Scientist: The target is a bacterial DUF4031 domain-containing protein.

Target sequence: MVYVDNMKAPYRRMLMCHMAADTVEELHEMADHIGIQRKWFQNKPRFPHYDICQTKKALAIGAGAIAITQKELVTFFRRNI

Starting minibinder: GLSEAELRRILEIYAEGFEENADFYRRMAAGELSQAEFEAMAEEDFAEAEDAQDLEMLVDFQRDLRRIARELGLPSARGRSRVLERELRRILA

The two are predicted to dock like this:
């Protein structure tokens, strides 16, 4: 399953959010599908993700990604540090 | 694809999230933005890019934004974008 959060972090003219998934394979498949380049991948061990703009977020949802809150995403990928 | 309503919602989200840019996105959605104004915004964004990765993200954003405008039949994206085509050639070269 692929998830997109509700963050709206300003970057240039874009509003960025996170895209993450249950597996890195699913994450990269969605990124390829919506036109995100692999070199934009944030390869963090506890939180592998892409930062995506609202345009890409809408495309991801249209392709089956689930919209969740930023709090839900943090809870899902991090339990203890 | 995305519906016309979903595409217009994207423009509304950008307008709501940026008071500084709100007028630009509203004018685009209302069909009040010219192609020359759209080109000038893109050129400004590309000139302010900090590095090659930043430029590529901005070019990709502009490509998607122009596709949204074209899908909605907006006058801002009816012609070819010389600025966008130039940068795409540089990235793909």
């Amino acid at each position: 399953m692929v998830y997109v959060d509700n963050m709206k972090a300003p970057y240039r003219r874009m509003l960025m959010c996170h895209m993450a998934a249950d597996t890195v394979e699913e994450l990269h498949e969605m990124a390829d599908h919506i036109g995100i380049q692999r070199k934009w991948f944030q390869n963090k061990p506890r939180f592998p993700h892409y930062d995506i703009c609202q345009t890409k977020k809408a495309l991801a949802i249209g392709a089956g990604a689930i919209a969740i809150t930023q709090k839900e995403l943090v809870t899902f990928f991090r339990r203890n540090i | 694809g995305l519906s016309e309503a979903e595409l217009r919602r994207i423009l509304e989200i950008y307008a709501e999230g940026f008071e500084e840019n709100a007028d630009f996105y509203r004018r685009m959605a209302a069909g009040e933005l010219s192609q020359a104004e759209f080109e000038a915004m893109a050129e400004e964004d590309f000139a302010e890019a900090e590095d090659a990765q930043d430029l590529e993200m901005l070019v990709d954003f502009q490509r998607d934004l122009r596709r949204i405008a074209r899908e909605l039949g907006l006058p801002s994206a009816r012609g070819r974008s010389r600025v966008l085509e130039r940068e795409l050639r540089r990235i793909l070269a």

All the structures and outcomes we discuss are computed predictions, and none is a measurement.

The first design makes the edit Q53D in the binder's fourth helix. How does it fare?

Colleague: It ranks higher than the start and becomes the parent, the design that further edits build on. Gln53 rests against target Trp40. Asp53 keeps that contact and also meets target Lys39, forming a salt bridge. Pairing a carboxylate with that lysine probably explains the gain, though packing shifts elsewhere too: binder Met57 picks up target Met14, while binder Phe18 and Asp60 leave target Pro10 and Trp40, respectively.

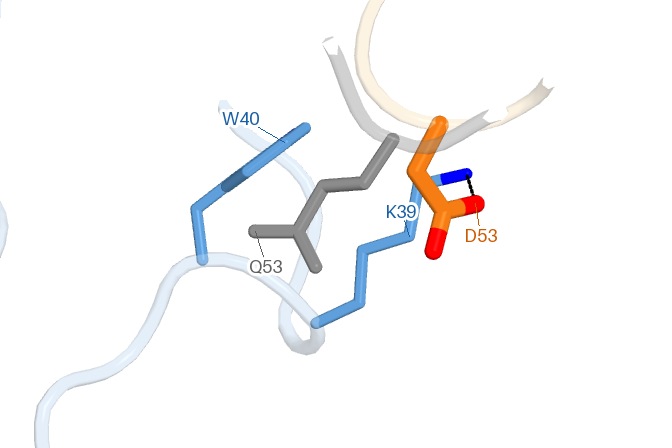
Q53D beside target Lys39 and Trp40, with the old side chain in gray, the new one in orange and the target's residues in blue. These views use one predicted model apiece and draw its polar contacts as dashes; the text follows the consensus of the predictions, so the two can differ.

Scientist: With Asp53 in place, what does N21A do in helix 2?

Colleague: That design ranks far lower than the parent. Asn21 hydrogen-bonds to target Arg13, whereas alanine has no polar side chain and hardly reaches the arginine. Binder Phe18 gains packing against target Pro10 and Arg12, which evidently does not compensate.

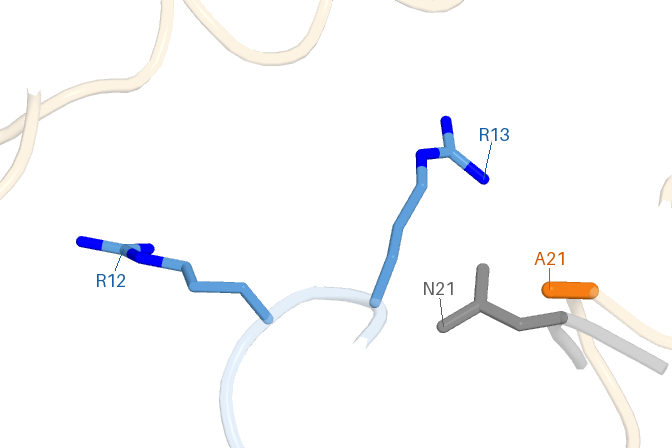
N21A, shown with target Arg12 and Arg13.

Scientist: What about Y25W, a turn along the same helix?

Colleague: It ranks lower. Tyr25 makes a hydrogen bond to the backbone of target Arg13, while tryptophan only brushes that residue. Both are aromatic, so the useful feature seems to be the placement of the tyrosine hydroxyl.

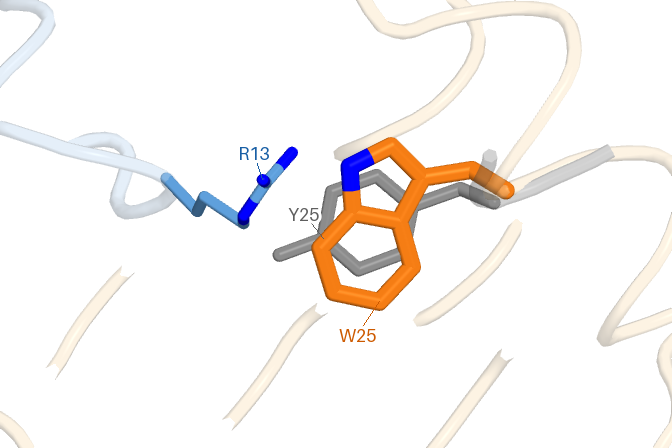
Y25W next to target Arg13.

Scientist: Back at binder position 21, how does N21I compare?

Colleague: Lower than the parent. Isoleucine is large enough to lie against target Arg13, and binder Glu50 gains packing on target Arg12, but the asparagine's hydrogen bond is gone. Nonpolar contact may be a partial substitute, which would fit a milder drop than with alanine.

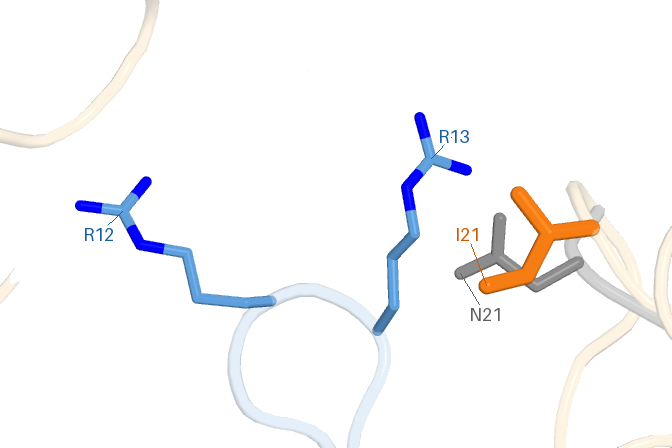
N21I with target Arg12 and Arg13 in view.

Scientist: M57F puts an aromatic ring on helix 4. What is the result?

Colleague: The design ranks lower. Met57 sits against target Tyr11, Met14 and Trp40, and phenylalanine keeps those partners and adds target Met16. However, binder Tyr14 loses a hydrogen bond to target Thr55, and binder Phe18 trades target Met14 for Pro10 and Arg12. The rigid ring may disturb the wider fit where a flexible methionine can adapt.

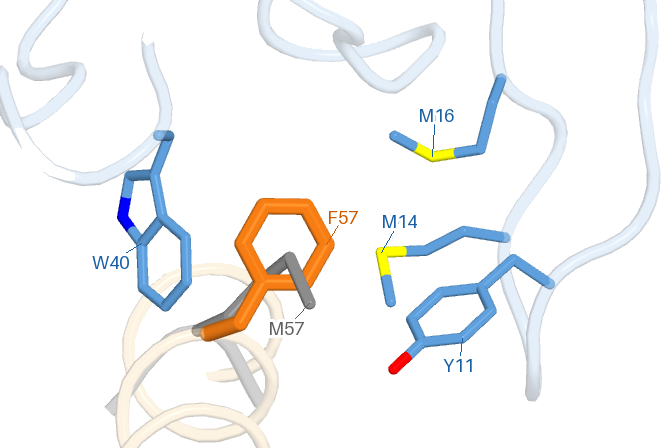
M57F among target Tyr11, Met14, Met16 and Trp40.

Scientist: And L58E, at the neighboring position?

Colleague: This one ranks far lower. Leu58 lies against target Arg12, but glutamate only grazes target Arg12 and Met14, forming no salt bridge. Binder Glu50 also loses its bridge to that arginine, and binder Tyr14 loses a hydrogen bond to target Thr55. Arginine offers surface for packing as well as charge, and this position appears to need the packing.

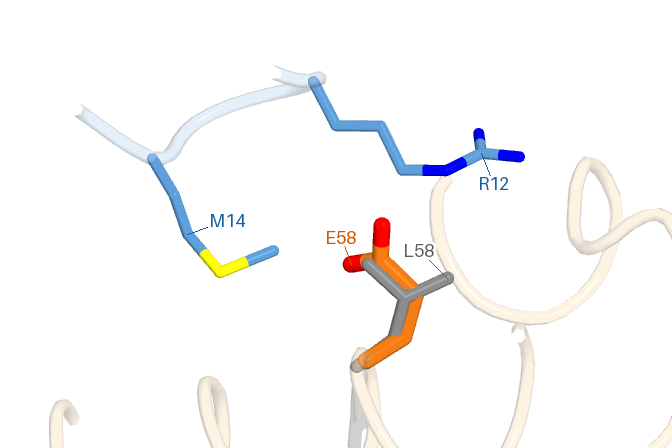
L58E alongside target Arg12 and Met14.

Scientist: Staying in helix 4, what happens with F61R?

Colleague: It ranks far below the parent. Phe61 presses against target Arg13 and Met14. With arginine there, the prediction cannot place the binder reliably, so there are no new contacts to interpret. Plausibly, the edit both removes hydrophobic packing and brings a positive charge close to a target arginine.

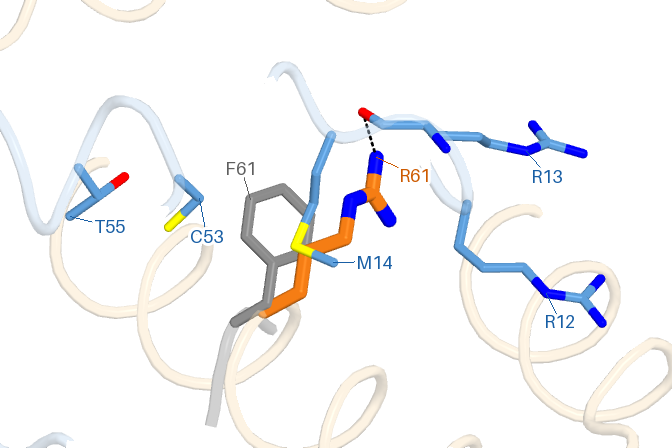
F61R with target Arg12, Arg13, Met14, Cys53 and Thr55.

Scientist: Over in helix 1, where does Y14N land?

Colleague: It ranks lower. Binder Tyr14 spans target Met14, Leu15 and Gln54, and hydrogen-bonds to the target's Gln54 backbone and to Thr55. The shorter asparagine makes only glancing contact with target Arg13, Leu15 and Gln54. Some packing appears elsewhere, including binder Ile68 on target Thr55, but it apparently cannot replace a side chain that both packs and hydrogen-bonds.

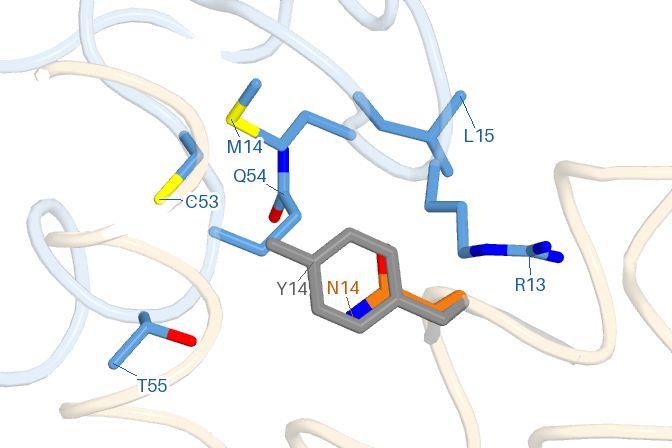
Y14N amid target Arg13, Met14, Leu15, Cys53, Gln54 and Thr55.

Scientist: N21D gives binder position 21 a negative charge. How does that rank?

Colleague: Lower. Asp21 forms a salt bridge with target Arg13 in place of the asparagine's hydrogen bond. Meanwhile, binder Tyr25 loses its bond to that arginine's backbone, and binder Asp53 stops packing against target Lys39. The binder's Glu44 and Asp45 already pair with the arginine, so another acid may add little while unsettling its neighbors. The neutral amide outranks alanine, isoleucine and aspartate here.

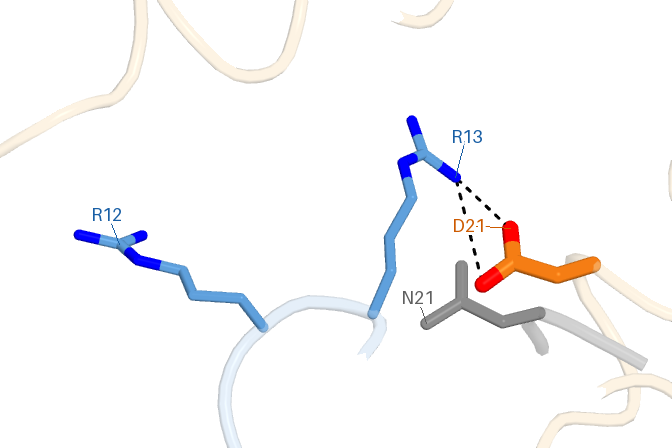
N21D near target Arg12 and Arg13.

Scientist: What comes of E56A in helix 4?

Colleague: The design ranks lower. Glu56 forms a salt bridge with target Lys39, whereas alanine has no lasting contact with the target. Binder Asp53 loses its own bridge to that lysine, suggesting that the acids hold it in place together. A hydrogen bond from binder Tyr14 to target Thr55 disappears too.

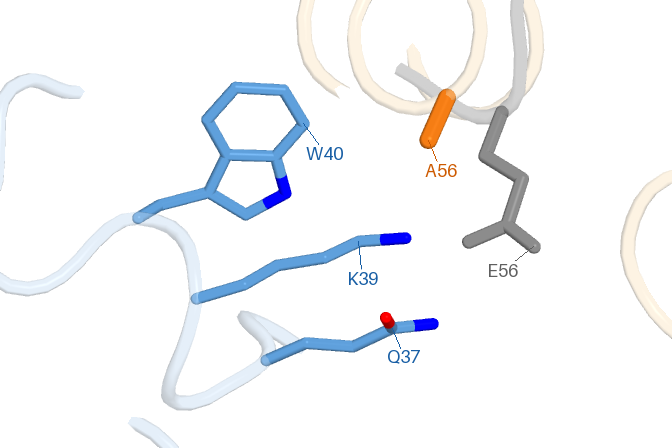
E56A, drawn with target Gln37, Lys39 and Trp40.

Scientist: D54E lengthens an acidic side chain in the same helix. What does that do?

Colleague: It ranks higher, so the parent now carries Q53D and D54E. Like Asp54, Glu54 hydrogen-bonds to target Tyr11 and forms a salt bridge with target Arg12. The partners are the same, so the contacts do not explain the gain. The extra methylene might let the carboxylate reach them with less strain.

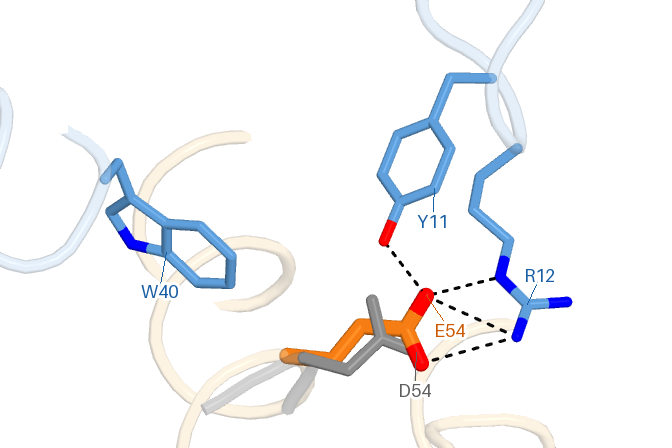
D54E beside target Tyr11, Arg12 and Trp40.

Scientist: On that parent, how does I10R in helix 1 do?

Colleague: It ranks far lower. Ile10 nestles against Thr55 and Ala58 on a target helix, and the arginine design yields no trustworthy bound arrangement. My inference is that this small patch suits a compact hydrophobic side chain much more than a long, charged one.

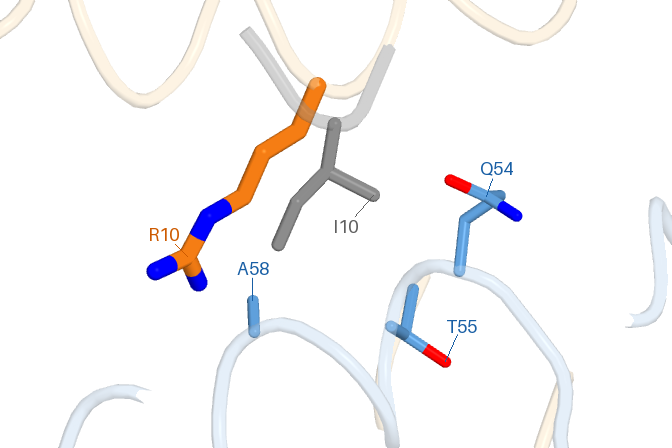
I10R with target Gln54, Thr55 and Ala58.

Scientist: What about F18L, in the loop between the binder's first two helices?

Colleague: That design ranks higher and becomes the parent. Leu18 covers the same target residues as Phe18, namely Pro10, Arg13, Met14 and Leu15, and binder Asn21 gains packing against target Arg13. A smaller hydrophobic side chain may let this region settle more snugly, though the contacts offer only that hint.

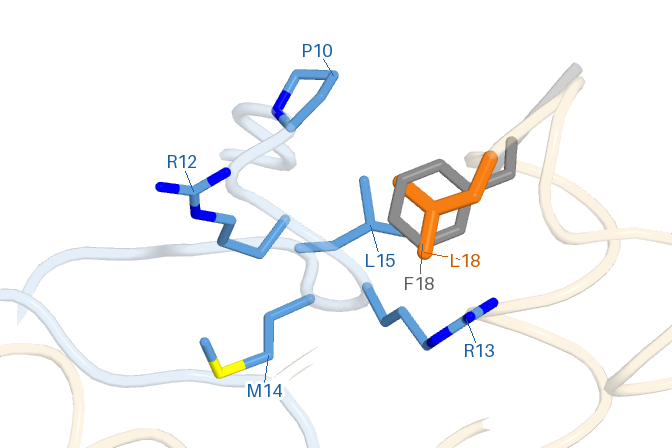
F18L among target Pro10, Arg12, Arg13, Met14 and Leu15.

Scientist: With Leu18 carried forward, what is the effect of E44D in helix 3?

Colleague: It ranks about level with the parent, so Glu44 stays. Glutamate makes a salt bridge with target Arg13, and the shorter aspartate keeps no consistent target contact. That bridge seems dispensable, perhaps because binder Asp45 also pairs with the arginine.

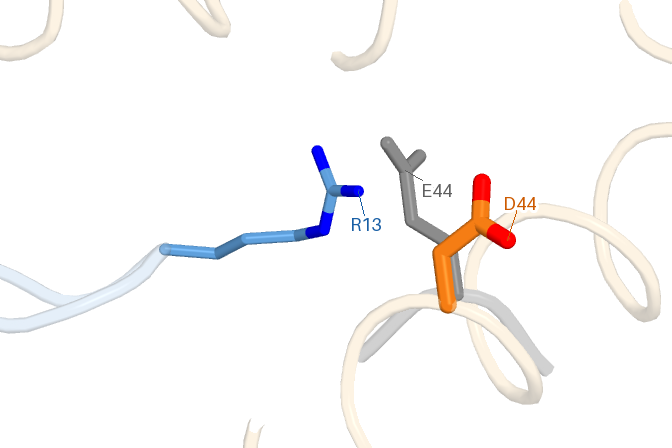
E44D, shown with target Arg13.

Scientist: And E37D, earlier in that helix?

Colleague: The ranking is essentially unchanged, and the edit is not kept. Neither Glu37 nor Asp37 engages the target in any sustained way. A swap that preserves charge away from the interface would be expected to matter little.

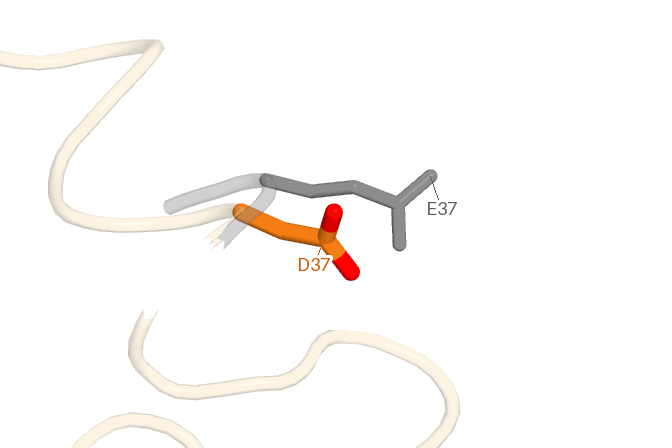
E37D, with no target residue near enough to be drawn.

Scientist: Returning to binder position 10, how does I10S fare?

Colleague: Far lower than the parent. Serine gives up the isoleucine's packing on target Thr55 and Ala58 and merely skims target Gln54. Binder Tyr14 and Ile68 gain contact with target Thr55 without rescuing the design. Since a small polar residue and a large charged one both cost so much, hydrophobic fit is probably what counts here.

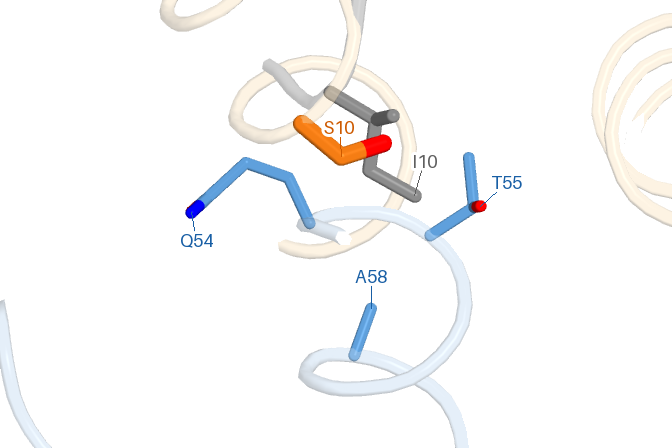
I10S near target Gln54, Thr55 and Ala58.

Scientist: Where does D60H, in helix 4, come out?

Colleague: It ranks lower. Asp60 forms a salt bridge with target Lys56. Histidine, being mostly neutral, cannot replace that pairing and has only a faint contact with target Gln37. The missing negative charge is the likely cause.

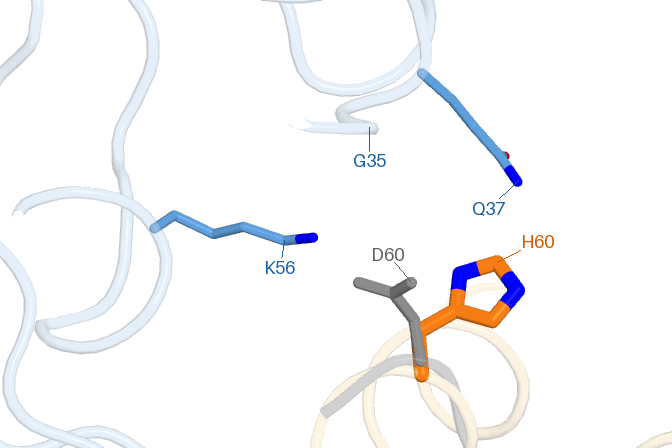
D60H with target Gly35, Gln37 and Lys56.

Scientist: What does I13G do in helix 1?

Colleague: The design ranks below the parent. Binder Ile13 leans on target Lys8 and Gln54, while glycine loses both and scarcely meets target Leu15. Glycine also tends to destabilize helices, so lost packing and a looser helix could each contribute.

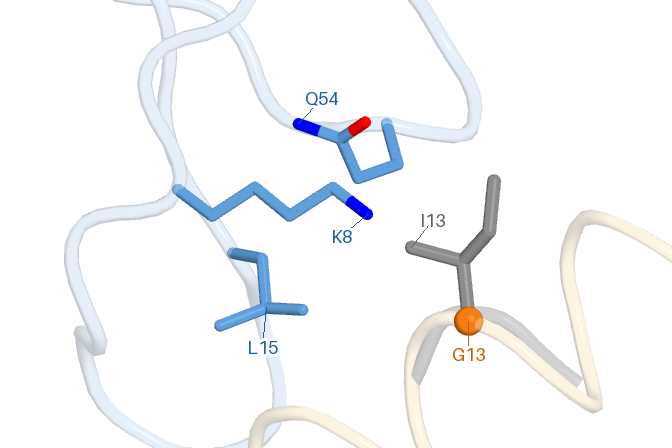
I13G alongside target Lys8, Leu15 and Gln54.

Scientist: How about E48D in helix 3?

Colleague: It ranks about the same, and the parent keeps Glu48. Either residue hydrogen-bonds to target Arg12 through its own backbone, which is probably why shortening the side chain makes little difference.

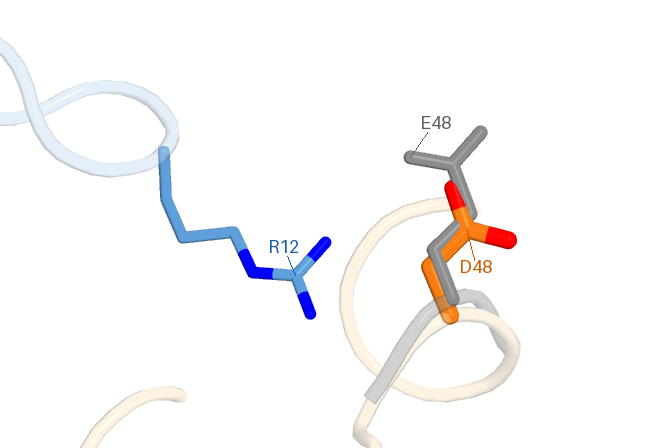
E48D next to target Arg12.

Scientist: Which design is best overall, then?

Colleague: The one carrying Q53D, D54E and F18L. It ranks far higher than the start, and its interface is predicted with confidence.

Final sequence: GLSEAELRRILEIYAEGLEENADFYRRMAAGELSQAEFEAMAEEDFAEAEDADELEMLVDFQRDLRRIARELGLPSARGRSRVLERELRRILA

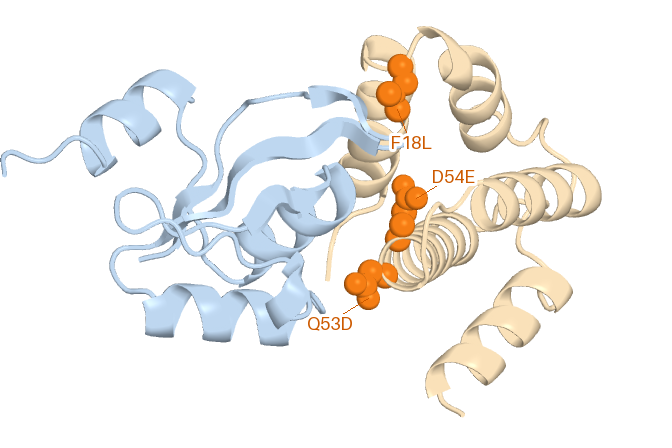
The whole final complex, with the target in pale blue, the binder in pale orange and the side chains that differ from the start as orange spheres.

Scientist: So what does this target want from a binder?

Colleague: The predictions favor well-fitted hydrophobic packing combined with precisely placed acids. For packing, they favor binder Ile10 against target Thr55 and Ala58, and binder Ile13 against target Lys8 and Gln54. The binder's Tyr14, Leu18, Met57, Leu58 and Phe61 cover the target stretch from Pro10 to Leu15. More bulk need not help, since leucine at 18 and methionine at 57 both outrank phenylalanine.

Among polar contacts, they favor acids along helix 4: Asp53 and Glu56 for target Lys39, Glu54 for target Tyr11 and Arg12, and Asp60 for target Lys56. They also favor hydrogen-bonding tyrosines at binder positions 14 and 25. Asparagine is preferred at 21, although in the final complex it packs against target Arg13 without the earlier hydrogen bond. Binder positions 37, 44 and 48 accept either glutamate or aspartate.

The predictions weigh most heavily against charged or polar replacements for binder Ile10, Leu58 and Phe61, and against alanine at 21. They also disfavor shrinking binder Ile13 or Tyr14, or removing the acids at 56 and 60. Finally, a nearby target arginine is not reason enough to add an acid, because at binder positions 21 and 58 the uncharged originals rank higher.